Student: What is the starting design, and how does it sit?

Tutor: It is a minibinder against a TubC N-terminal docking domain-containing protein from Pseudomonadota.

Student: Here are the sequences. Target: MKKMGFSITTAEGHFLTRCELKQEGQGIYLDTSFEKNVVKSVTVPKLKQLAEIKQKLEAAHPEVKLWAVELFKDQGKAFCRSATSDAPPWFKTQHERNGRLYSVQ

Starting binder: QLLLSRNIKMSIGKSPTKKEVKAQLKLAKKLLEQNADVMPKKVVKDFKKKFKKAEKGKVSQRLLFYFIFVLFEALKKKQ

Tutor: The binder's first strand pairs with the target's backbone from L30 to F34, while its third helix lies against target C19, L21, I53 and their neighbors. All structures and binding effects here are computed, with no experimental test. Each candidate is compared with the parent, the best design so far.

Student: What does L71K do?

Tutor: Predicted affinity falls sharply. Binder L71, in the third helix, rests against target L21, and with lysine there is no reliable bound arrangement. A charge is probably costly in this greasy contact.

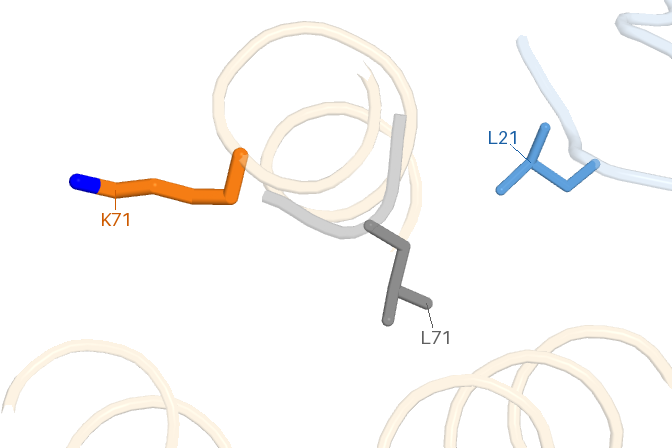
L71K overlaid on the parent's pose near target L21, with the old side chain gray, the new one orange and target residues blue. Throughout, dashed lines are the polar contacts of just the one model drawn; the text follows the consensus of the predictions, so the two can differ.

Student: And R6L, in the opening loop?

Tutor: It ranks lower. Binder R6 has no consistent target partner, yet the leucine candidate cannot be placed with confidence. The contacts don't explain why.

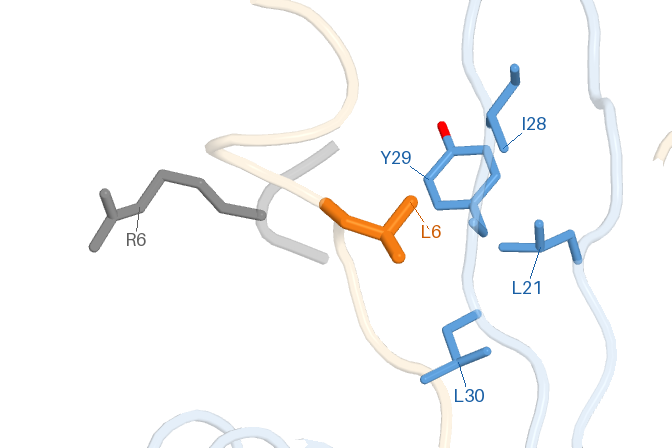
R6L near target L21, I28, Y29 and L30.

Student: How does I68E fare?

Tutor: Predicted binding is greatly reduced. Binder I68 covers target C19, E20 and L21, and glutamate leaves the docking uncertain. It likely sacrifices hydrophobic contact while bringing a negative charge toward target E20.

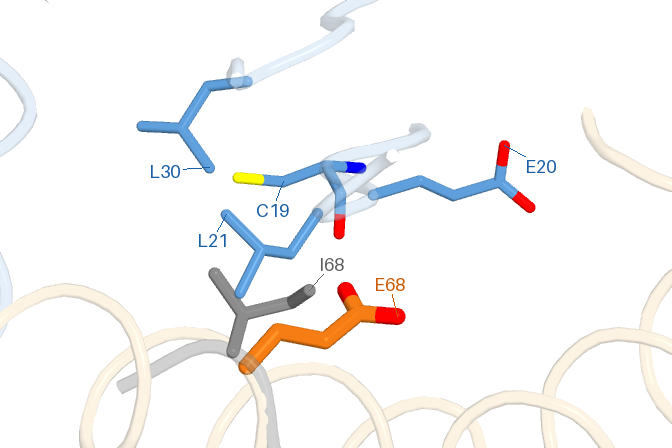
I68E beside target C19, E20, L21 and L30.

Student: What about L75Q, farther along that helix?

Tutor: Predicted affinity decreases. Binder L75 only grazes target L21 and I28, but glutamine yields no dependable pose. Even the rim of this patch may prefer a nonpolar neighbor.

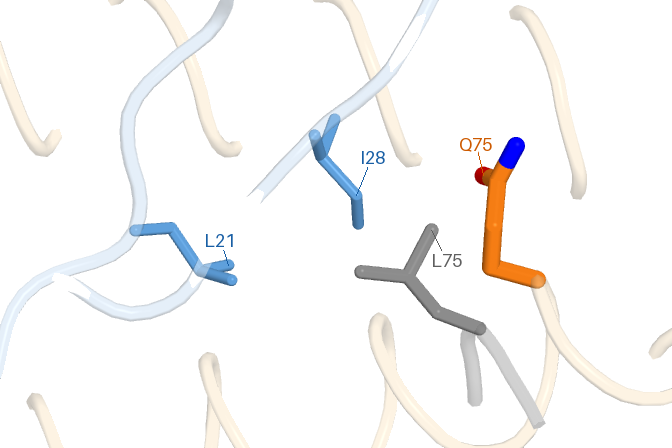
L75Q beside target L21 and I28.

Student: And F72M?

Tutor: This candidate ranks worse, and its placement is unclear. Binder F72 lies against target E52 and K56. Methionine is also hydrophobic, but perhaps its flexible chain cannot replace a broad, rigid ring.

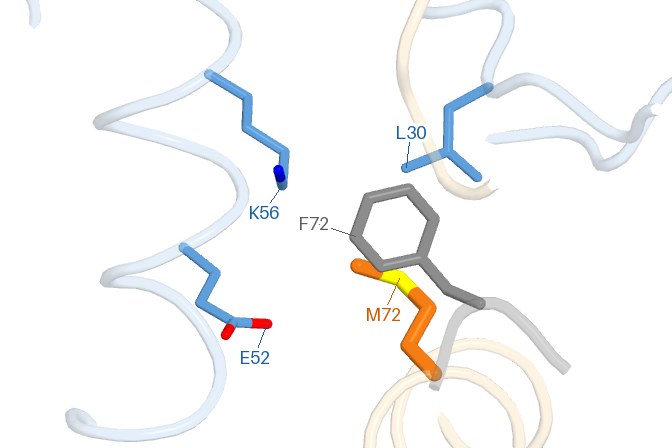
F72M near target L30, E52 and K56.

Student: What happens with R62V/F69H?

Tutor: Predicted binding is essentially unchanged, so the parent stays. Binder R62 gives up a hydrogen bond to target M4's backbone, and valine merely brushes target V42 and T43. Histidine keeps binder F69's contact with target Q49 and adds a hydrogen bond to its backbone. The effects may cancel, or both may be small.

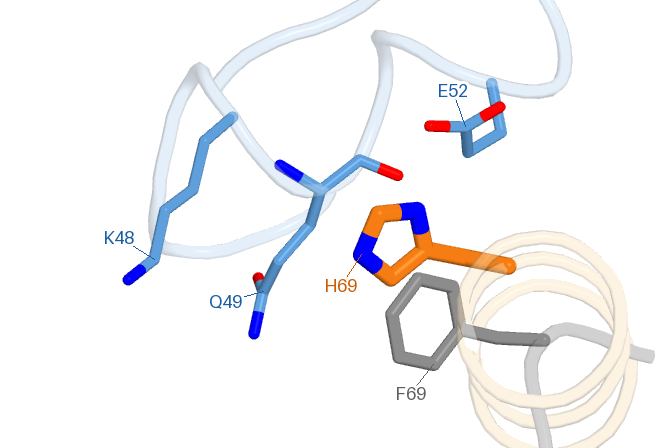
F69H near target K48, Q49 and E52.

Student: How about G13L, just past the first strand?

Tutor: It probably ranks lower, though with some doubt. Binder G13 hydrogen-bonds through its backbone to target S33 and F34, whereas the leucine version has no clear pose. This loop may need glycine's small size or flexibility.

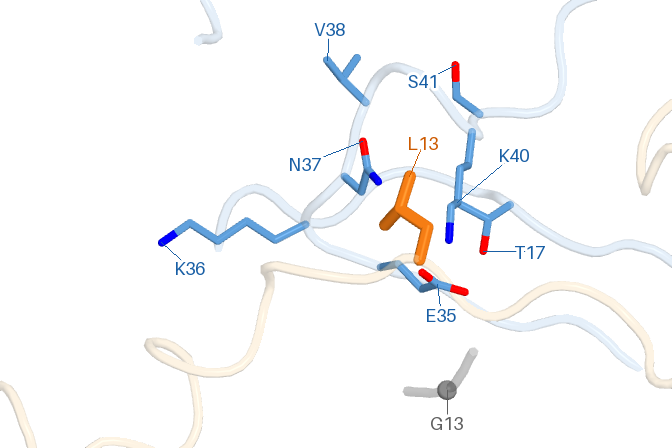
G13L overlaid on the parent's pose near target E35, K36, N37 and V38.

Student: Within that strand, what does M10A do?

Tutor: Predicted affinity falls. Binder M10 reaches among target F34, L57, H61 and V64. Alanine presumably leaves that largely hydrophobic pocket unfilled, and the complex becomes uncertain.

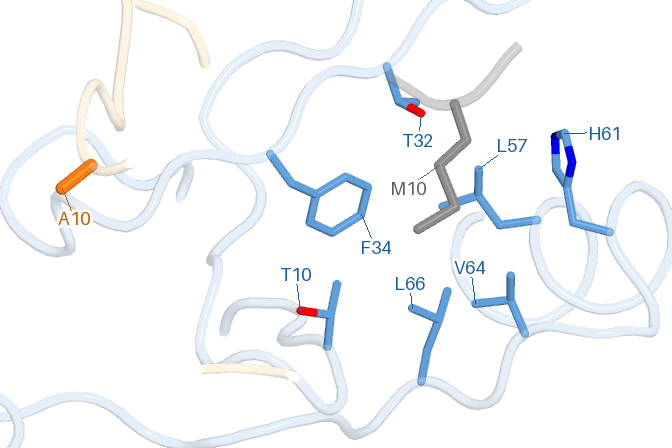
M10A overlaid on the parent's pose near target F34, L57, H61 and V64.

Student: And M10V/S11Y?

Tutor: The pair ranks worse, without a trustworthy pose. Binder S11 normally hydrogen-bonds with the backbone of target T32 and F34. Valine, like alanine, may be too short for the neighboring pocket, but tyrosine could also be responsible.

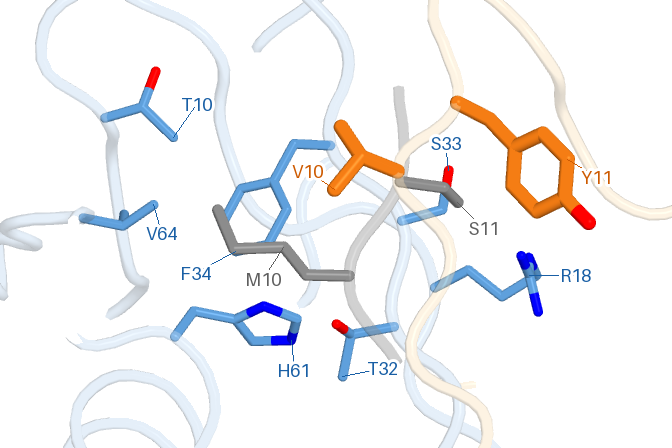
M10V/S11Y overlaid on the parent's pose near target T32, S33, F34 and H61.

Student: What comes of V70E, in the third helix?

Tutor: Predicted affinity rises, and this becomes the parent. Neither valine nor glutamate steadily touches the target. Elsewhere, binder M10 gains target L66 and binder K14's backbone bonds to target R18, while binder I8 trades target L57 for A60. Any benefit seems indirect.

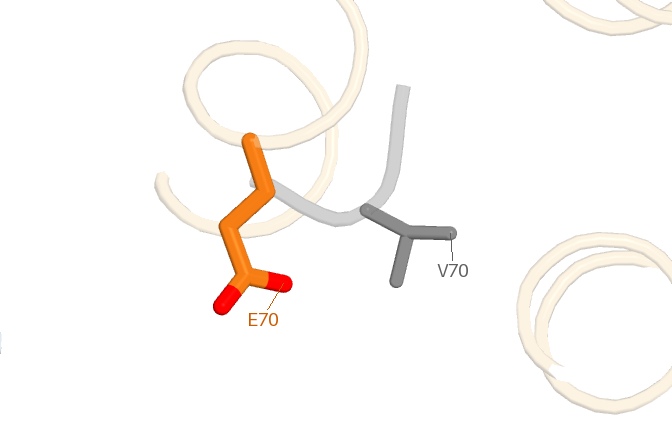
V70E, with no target residue close enough to draw.

Student: On that parent, what about Q1E/I68F?

Tutor: It ranks far lower. Binder position 1 loses a faint contact with target Q26. Binder I68 sits against target E20 and L21, but phenylalanine only skims that area, and binder E20 loses its salt bridge to target R18. The ring may fit poorly, though the changes aren't separated.

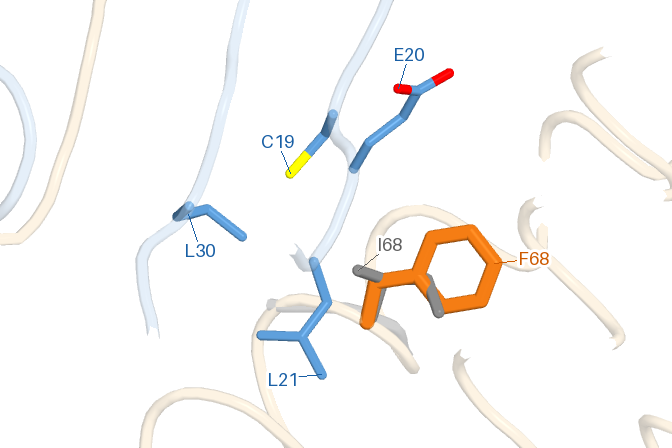
I68F beside target C19, E20, L21 and L30.

Student: And N7L, just before the first strand?

Tutor: Predicted binding is improved, and the change is kept. Both residues make the same backbone pairing with target L30, while binder L4 gains contact with target A59 and A60. Leucine may favor the extended shape that strand pairing needs.

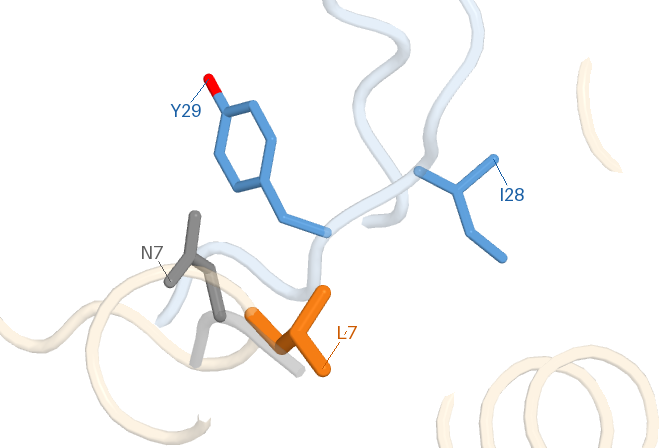
N7L beside target I28 and Y29.

Student: What does R62W do?

Tutor: Predicted affinity decreases steeply. Binder R62 now touches target T43, and tryptophan extends that to target V44 and P45. However, binder Q24 and L27 lose target L21. Since the earlier pair containing valine was tolerated, bulk seems a likelier problem than lost charge.

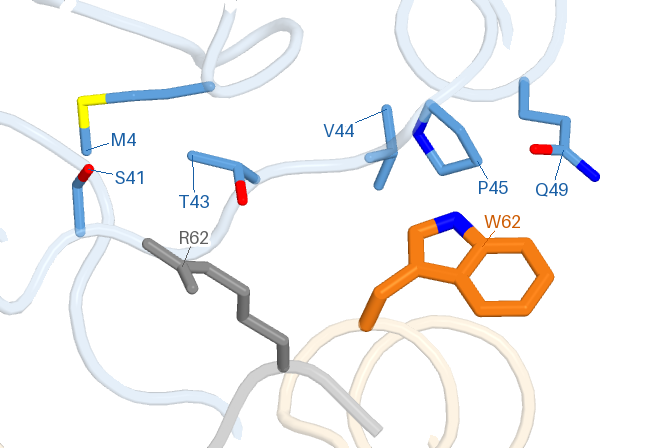
R62W near target T43, V44 and P45.

Student: How does K9I compare?

Tutor: It ranks worse. Like binder K9, isoleucine touches target Y29 and hydrogen-bonds with target L30 and T32. Binder L4 loses target A59 and A60, but the local contacts offer no explanation.

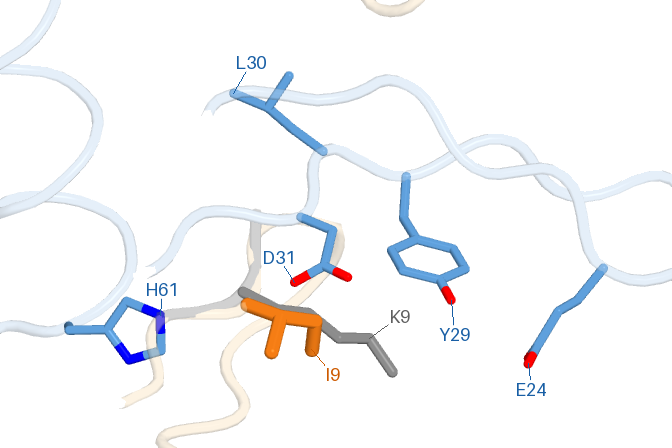
K9I near target E24, Y29, L30 and D31.

Student: What about F65Y?

Tutor: Predicted affinity increases, making this the parent. Binder F65 contacts target L16, C19, V42, V44 and I53. Tyrosine keeps C19 and V42, shifts toward target T17 and R18, and hydrogen-bonds to target E20. Its hydroxyl plausibly suits this boundary between nonpolar and polar surface.

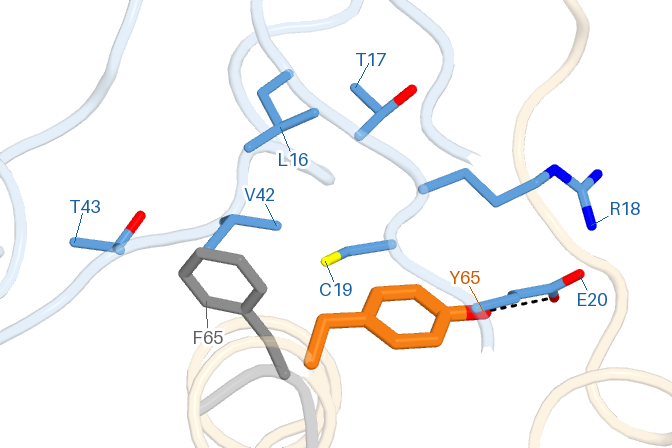
F65Y near target T17, R18, C19, E20 and V42.

Student: And L4I/K76L?

Tutor: The candidate ranks higher, and both changes carry forward. Binder position 4 moves from target A59 and A60 to I28, which binder position 76 leaves. Binder L2 gains target Q26 and I28, and binder L3 pairs with target Q26's backbone. The opening loop appears better seated, but neither change can be credited alone.

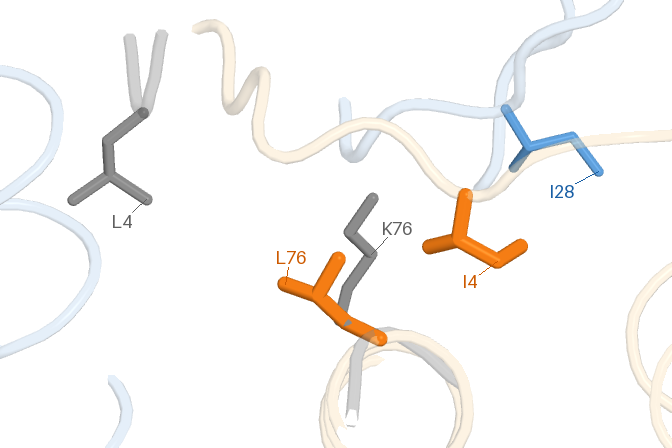
L4I/K76L near target I28, with the parent overlaid on the new pose.

Student: What happens with I8F, in the first strand?

Tutor: Predicted binding is strongly reduced. Binder I8 touches target L30 and A60, with a backbone hydrogen bond to target H61. Phenylalanine keeps these and adds target K56 and L57, so lost contacts aren't the explanation. The ring may crowd the groove.

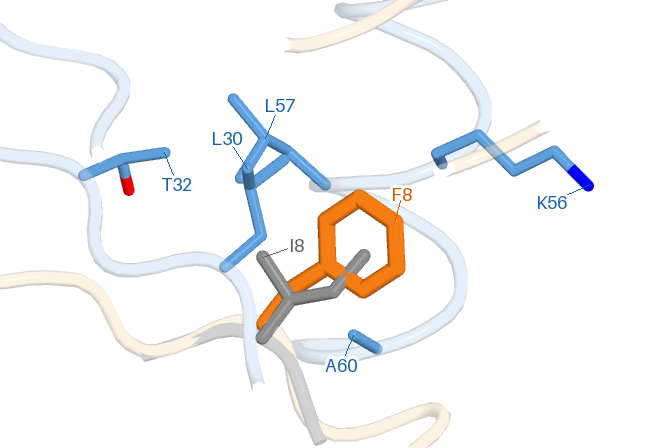
I8F among target L30, T32, K56, L57 and A60.

Student: Which design is best overall?

Tutor: The one carrying L4I/N7L/F65Y/V70E/K76L. It ranks far higher than the start, with a confidently predicted interface.

Its sequence is: QLLISRLIKMSIGKSPTKKEVKAQLKLAKKLLEQNADVMPKKVVKDFKKKFKKAEKGKVSQRLLYYFIFELFEALLKKQ

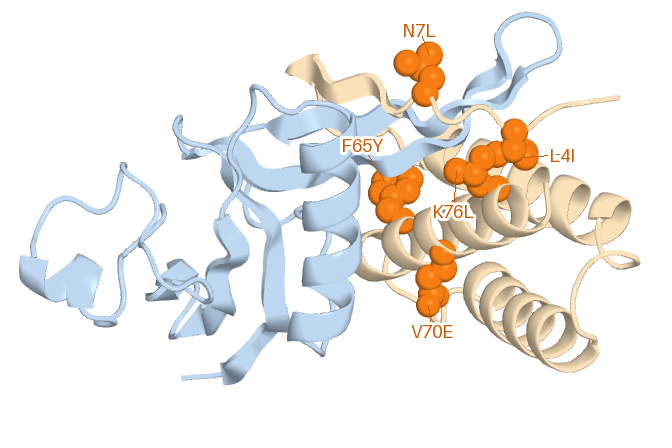
The final complex, with the target pale blue, the binder pale orange and side chains that differ from the start as orange spheres.

Student: So what does this target want from a binder?

Tutor: The predictions favor an extended segment pairing with the target's backbone from Q26 to F34. Along it, they prefer binder I8 against target L30 and A60, a long hydrophobic M10 reaching target F34 and L57, leucine at 7, the original R6 and K9, and probably glycine at 13.

In the binder's third helix, they favor aliphatic I68 and L71 around target L21, nonpolar L75, aromatic F72, and Y65 hydrogen-bonding to target E20. Glutamate suits binder position 70, away from the interface.

They disfavor charges at binder positions 68 and 71, a short side chain at 10, and bulky rings at 8, 62 and possibly 68. Touching more of the target does not by itself raise predicted affinity.